Interviewer: The target is a DUF7344 domain-containing protein from Haloarculaceae: MSPASDGGSDTSLSREEMYSLLASRWRRYTLYCLFVYTTPVSLATVADTVAEFEHGVPAETIPDERLTVYMRLYHTHVPKLASAGVVDYDQSEDTLSPDTGLAQLEPYLRADALDDLDDHGSWPIER

The starting nanobody, numbered sequentially along its chain, is: QVQLQESGGGLVQAGGSLRLSCAASGTDFRFPVMGWYRQAPGKEREFVATISIFGSAKYADSVKGRFTISRDNAKNTVYLQMNSLKPEDTAVYYCAVSRRPSGLRADAFKYWGQGTQVTVSS

Computed backbone of the complex, before any changes:
Amino acid sequence: MSPASDGGSDTSLSREEMYSLLASRWRRYTLYCLFVYTTPVSLATVADTVAEFEHGVPAETIPDERLTVYMRLYHTHVPKLASAGVVDYDQSEDTLSPDTGLAQLEPYLRADALDDLDDHGSWPIER
Amino acid sequence: QVQLQESGGGLVQAGGSLRLSCAASGTDFRFPVMGWYRQAPGKEREFVATISIFGSAKYADSVKGRFTISRDNAKNTVYLQMNSLKPEDTAVYYCAVSRRPSGLRADAFKYWGQGTQVTVSS
């Protein structure tokens, strides 16, 4: 019985659902924010961080890009992640926290080789 | 605000082992990438190892199979287990962390420790 995981876990994500959730670079960056910050974390902070991950510059120097990121997170990515049970969005506080489904995605995030691990030659020695 | 404290360096005989630690303080932010670099006298600082927040590690060819990087995200601490040490491993070892998971941008996203000396005698 698949619901026999301990302690009232919700329904498991299918492989196809997990692939769909991880197909967006900005959704992957959003999930990374849940490991990088103490949660709950504000959606504005997540948007700033996603913009910095994407563009490689401080968010305050790219106000149009960070607004674009915030609007897409709010209208598209957060609803998709929340409806899948991966994140918990508190609309009154405008904050994100992990939900029970995030643990199922973590191994796939671990397998995702982010640029910094492959580009360790650009750490202080070279640019 | 972010401060990095390395420890665990010292003098060791060739073939021996040391374990370096680097704790980050002054922030609740857990770094997407943490790593170790080293600088021998008269040489440029060189990459040793990095580890992502998810535990994916990369190593310089010169240390693969002998060194193991790990991290404890709850303690915001990165470790370097150094086995089968050689005189060529003698250097100051620096802890480094990055606020970005991908690419490198201006040094404002990187923080460095003060270094810990590792000396391997023959």

Designer: Every structure and every effect on binding here is predicted by a model, not measured.

Interviewer: The first mutant is K110Y in CDR3, where lysine hydrogen-bonds to the target's S122 backbone and rests on W123. What happens?

Designer: It ranks about level with the start, which remains the template. Tyrosine lies against target W123 and P124, so added packing may offset the lost hydrogen bond.

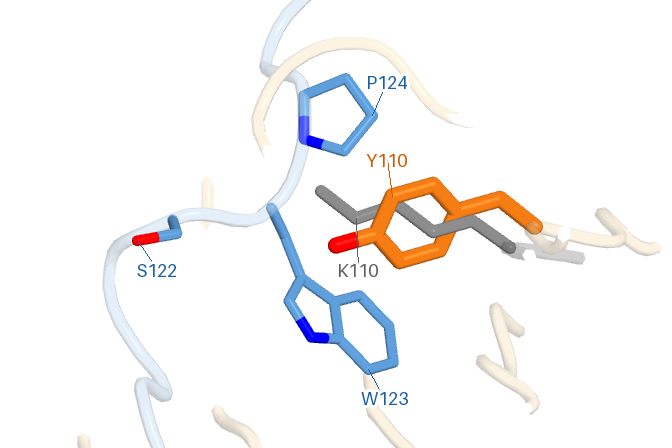
K110Y is shown with the old side chain gray, the new one orange, and target S122, W123 and P124 blue. Throughout, dashed lines are the polar contacts of just the one model drawn; a bond that most other predictions lack is treated as absent in the text.

Interviewer: What about I51K in CDR2 with R99T in CDR3?

Designer: I51 has no steady target contact, and R99 only grazes target Y37, E52 and F53. The mutant ranks worse. The model cannot place it reliably, and those sparse contacts don't explain the loss.

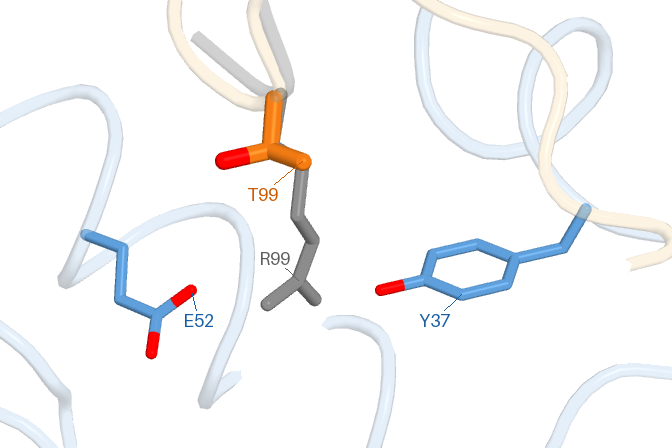
R99T is laid onto the template's pose beside target Y37 and E52.

Interviewer: In CDR2, I53 touches target F35 and V36, and S56 hydrogen-bonds to the target's R110 backbone. How do I53R and S56D fare together?

Designer: They come out behind, with no dependable pose. A charge beside hydrophobic residues could be costly, as could losing serine's hydrogen-bond donor, but the two effects aren't separated.

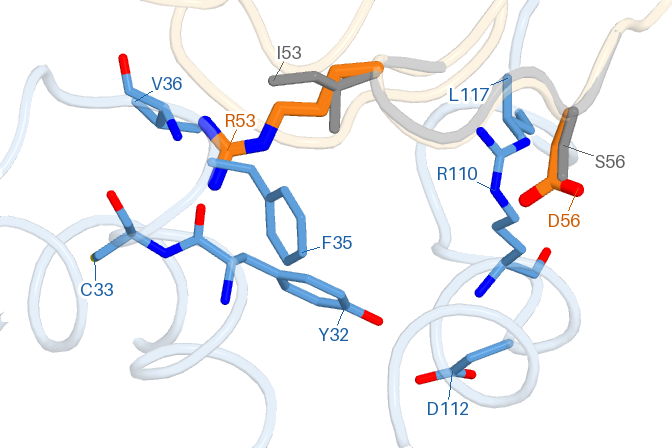
I53R and S56D are overlaid on the template's pose with target Y32, C33, F35, V36, R110, D112 and L117.

Interviewer: And P101R, at the CDR3 proline that sits against target F53 and L114?

Designer: It is inferior by the score, and its placement is uncertain. A compact, rigid ring probably suits that nonpolar surface better than a long, charged side chain.

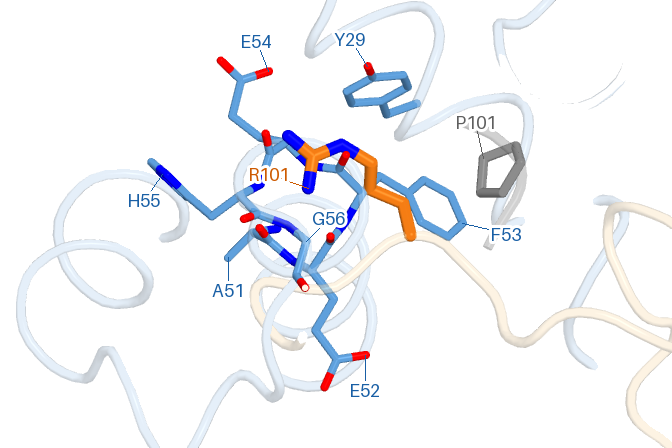
P101R is superimposed on the template's pose near target Y29 and A51 through G56.

Interviewer: Next, K110Y returns with K58R in CDR2, where lysine only brushes target L117 and D118.

Designer: This mutant ranks far better and becomes the template. R58 forms salt bridges with target D115 and D118 and leans on L114, while Y110 covers target W123 and P124. The pose shifts: binder P32 reaches target L117, and binder V33 and T50 meet target D118, the latter through a hydrogen bond. Since K110Y alone changes little, arginine's broad charged group likely drives the gain, though the replacements may cooperate.

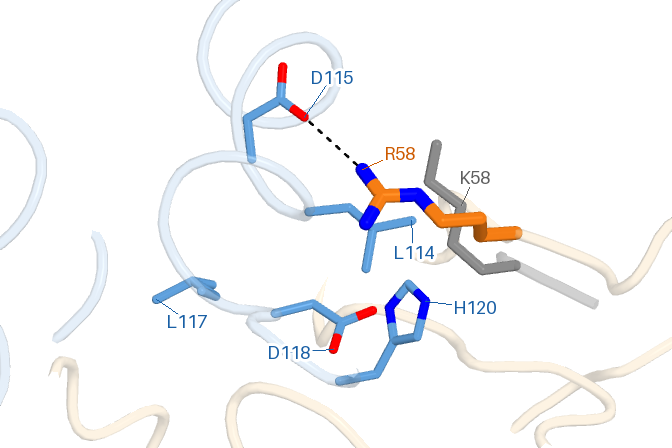
K58R is shown with target L114, D115, L117, D118 and H120.

Interviewer: What follows from R30L in CDR1 plus S102N in CDR3?

Designer: R30 rests on target V36, with a hydrogen bond between their backbones, and S102 skims target F53 and G56. The pair comes out far behind. In a shifted pose, L30 touches V36 without that bond, N102 grazes target D116, L117 and D119, and binder P32 and V33 lose target L117. Either replacement might unsettle the loops.

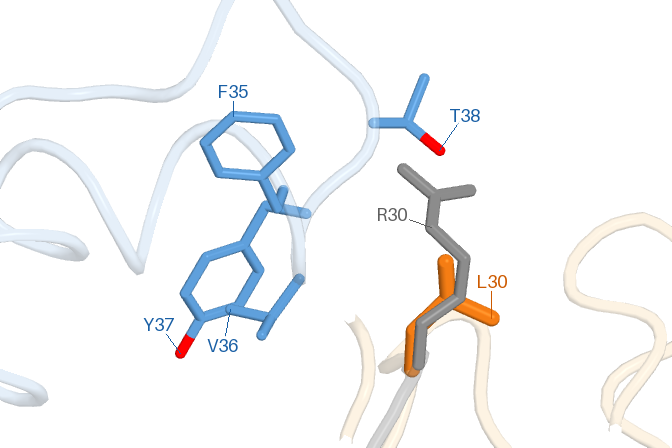
R30L appears beside target F35, V36, Y37 and T38.

Interviewer: Within CDR1, F29 contacts target V36 and Y37, and V33 contacts target L117, D118 and W123. What do F29N and V33I do?

Designer: The mutant is superior by the score, so both carry forward. N29 keeps only target Y37, and I33 only target L117. These reduced contacts don't explain the gain, and neither replacement can take sole credit.

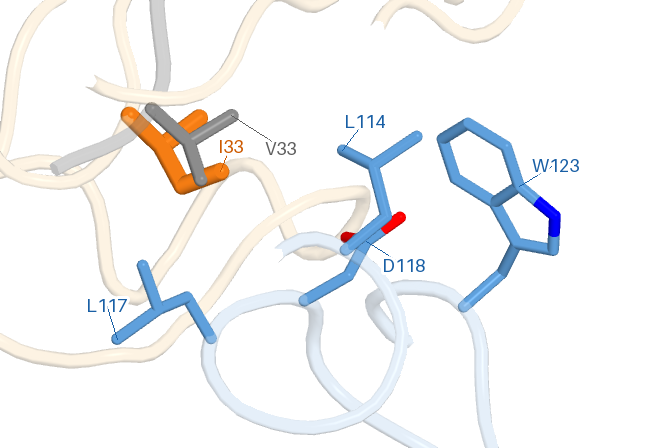
V33I is drawn with target L114, L117, D118 and W123.

Interviewer: Suppose that asparagine against target Y37 then becomes tyrosine, N29Y?

Designer: It ranks far worse. The ring reaches target V36 and Y37, but the binder moves, and its P32, F54 and R58 lose target L117, A113 and D115, respectively. A bulky ring here seems to gain local contact at the expense of the wider fit.

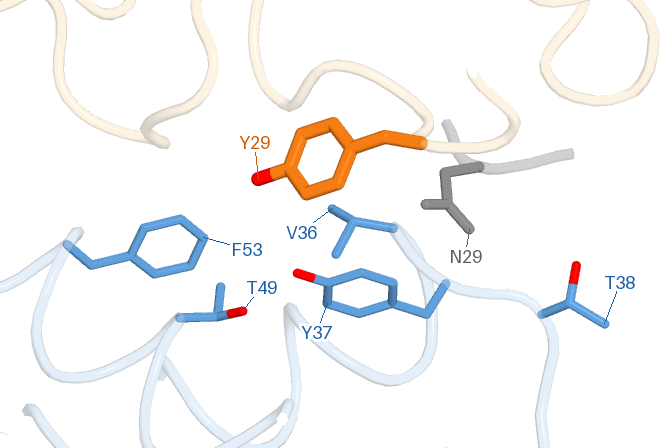
N29Y is shown among target V36, Y37, T38, T49 and F53.

Interviewer: How about P32N in CDR1 together with F54L in CDR2?

Designer: P32 touches target V36, F53 and L117. F54 sits in a pocket of target Y32, F35, E106, L109, R110 and A113, with a backbone hydrogen bond to R110. The mutant is far inferior by the score and has no reliable pose. Both replacements alter nonpolar packing, so this pair alone cannot assign the blame.

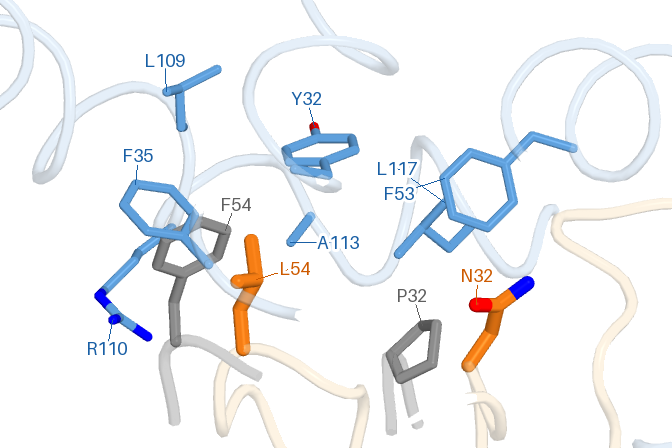
F54L and P32N appear with target Y32, F35, F53, L109, R110, A113 and L117.

Interviewer: And N29D, next to target Y37, combined with F54Q in that pocket?

Designer: That comes out far behind, without a trustworthy placement. Burying a polar amide in a largely hydrophobic pocket is a plausible cost, although the new charge in CDR1 may contribute.

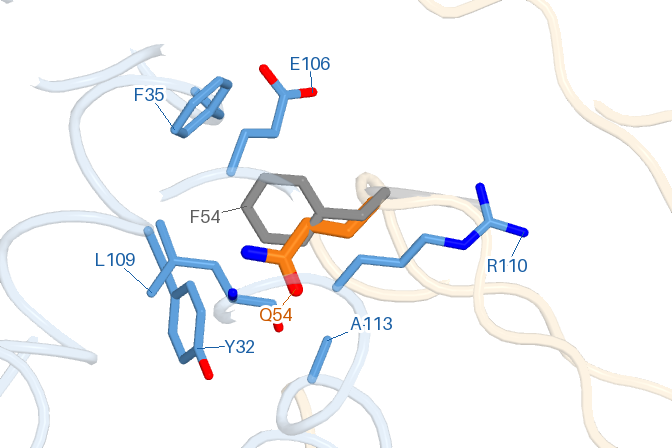
F54Q is laid onto the template's pose among target Y32, F35, E106, L109, R110 and A113.

Interviewer: Another mutant pairs F54W in the pocket with S56R, whose serine now rests on target L114. How does it rank?

Designer: Far worse. W54 keeps much of the pocket, and R56 forms salt bridges with target D112 and D115. But the pose changes, taking binder P32 and I33 off target L117. The larger side chains may push the binder out of position, which new salt bridges apparently cannot repay.

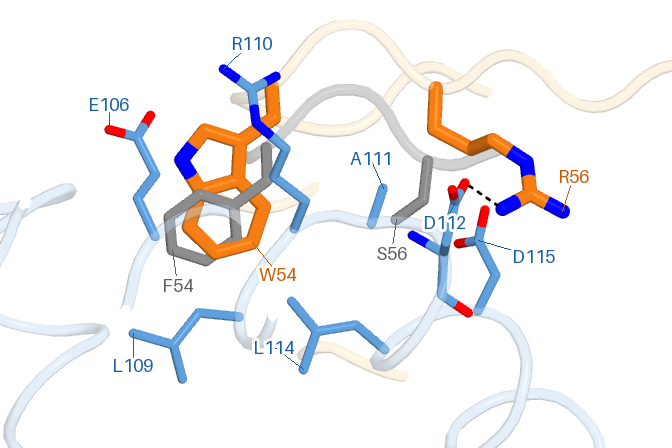
F54W and S56R are shown with target E106, L109 through D112, L114 and D115.

Interviewer: What if F54L in the pocket comes with S52P, at another CDR2 serine touching target L114?

Designer: The mutant falls far behind in the prediction. L54 retains most pocket contacts, but P52 makes no steady contact, and binder P32 and I33 slip off target L117 as the pose moves. Proline may force an unsuitable shape on CDR2.

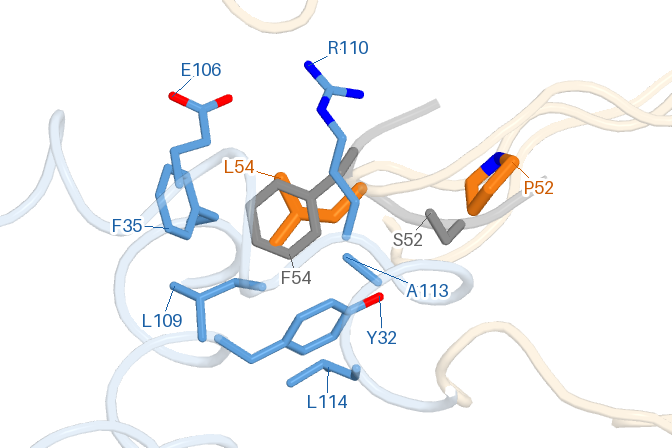
F54L and S52P are drawn with target Y32, F35, E106, L109, R110, A113 and L114.

Interviewer: Then S56D with R100E? S56 lies on target L114, while R100 in CDR3 lightly touches target E52, F53 and V57.

Designer: They are far inferior by the score. D56 makes a salt bridge with target R110, and E100 meets target F53. However, the binder shifts, its P32 losing target F53 and L117 and its R58 losing L114. Extra negative charge may be unwelcome on this acidic surface.

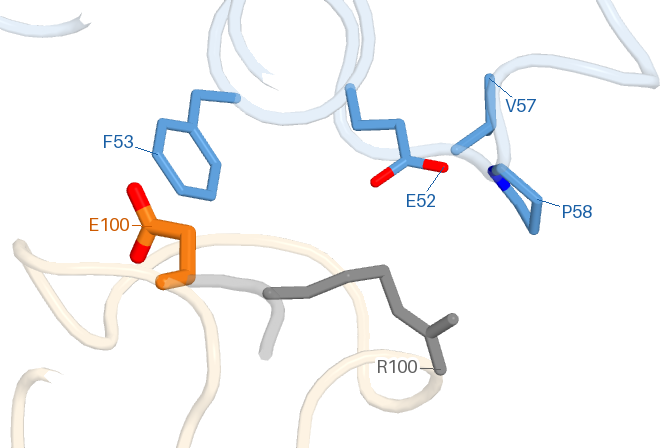
R100E appears beside target E52, F53, V57 and P58.

Interviewer: What of S56L and R58N? Both old residues contact target L114, and the arginine bridges to D115 and D118.

Designer: The mutant ranks far worse. L56 still touches target L114, but N58 hardly reaches D118, and the pose moves. Losing the salt bridges is the likeliest cause, though leucine's part isn't isolated.

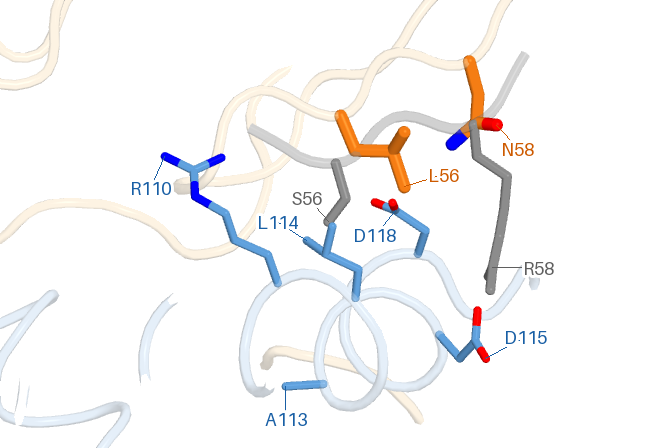
R58N and S56L are shown with target R110, A113, L114, D115 and D118.

Interviewer: And R58K alone, at that same contact with target L114, D115 and D118?

Designer: It comes out behind, so arginine stays. Lysine touches target L114 and H120 and keeps the salt bridge to D115, but not to D118. Charge alone seems insufficient: arginine's wider guanidinium group can span both aspartates.

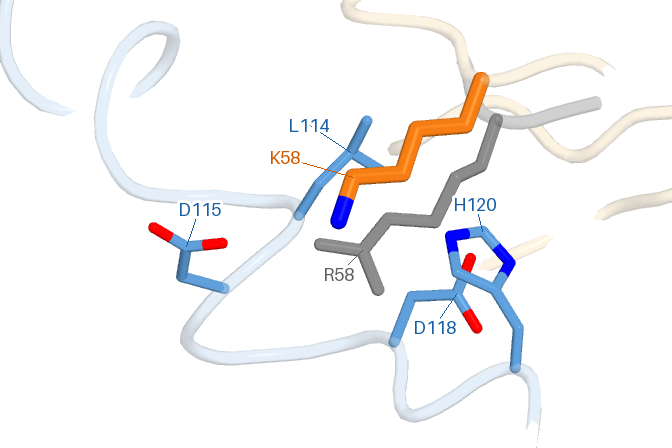
R58K is drawn with target L114, D115, D118 and H120.

Interviewer: What does F54L do by itself, where phenylalanine fills the pocket around target Y32, F35 and L109?

Designer: It comes out ahead and joins the template. Leucine keeps the backbone hydrogen bond and every pocket contact except target A113. Binder S52 picks up A113, S56 gains target R110, and framework F47 meets target H120. A smaller hydrophobic residue may let CDR2 settle closer. This also points to P32N and S52P as the likely liabilities in the earlier pairs.

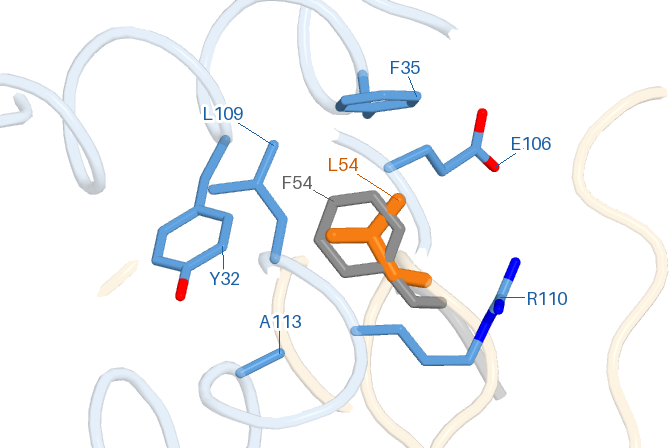
F54L sits among target Y32, F35, E106, L109, R110 and A113.

Interviewer: How do S52P and A57D in CDR2 fare? S52 contacts target A113 and L114, and A57 just grazes L114.

Designer: They rank far worse. Neither new residue holds a steady contact, and in the altered pose binder I33 and T50 lose target D118. Proline again may distort the loop, though aspartate could add to the damage.

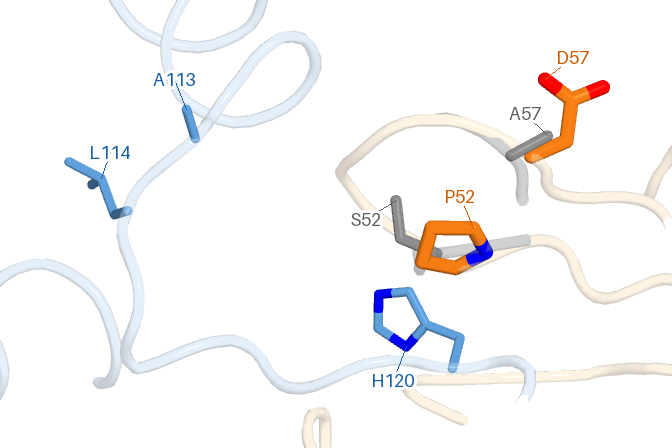
S52P and A57D appear with target A113, L114 and H120.

Interviewer: Which design is best overall?

Designer: The one carrying F29N, V33I, F54L, K58R and K110Y, which ranks far better than the start and has a confidently predicted interface: QVQLQESGGGLVQAGGSLRLSCAASGTDNRFPIMGWYRQAPGKEREFVATISILGSARYADSVKGRFTISRDNAKNTVYLQMNSLKPEDTAVYYCAVSRRPSGLRADAFYYWGQGTQVTVSS

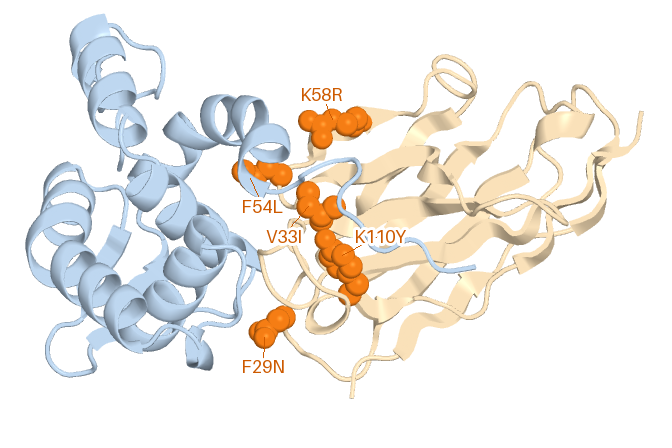
The whole final complex shows the target in pale blue and the binder in pale orange, with side chains that differ from the start as orange spheres.

Interviewer: So what does this target want from a binder?

Designer: In CDR2, the predictions favor arginine at 58 to span target D115 and D118, and leucine at 54 for the pocket by target Y32, F35 and L109, with small serines at 52 and 56. They favor asparagine over tyrosine at 29, and keeping P32, I33 and P101 around target L117. Binder Y110 and framework Y37 and W112 pack against target W123, though their individual value is unproven.

Mutants with proline at 52, glutamine or tryptophan at 54, or charges at 53, 56 or 101 all rank worse, although most of that evidence comes from paired replacements. Above all, the predictions favor preserving the overall fit: mutants that pull binder P32 off target L117 come out far behind, even when they gain contacts elsewhere.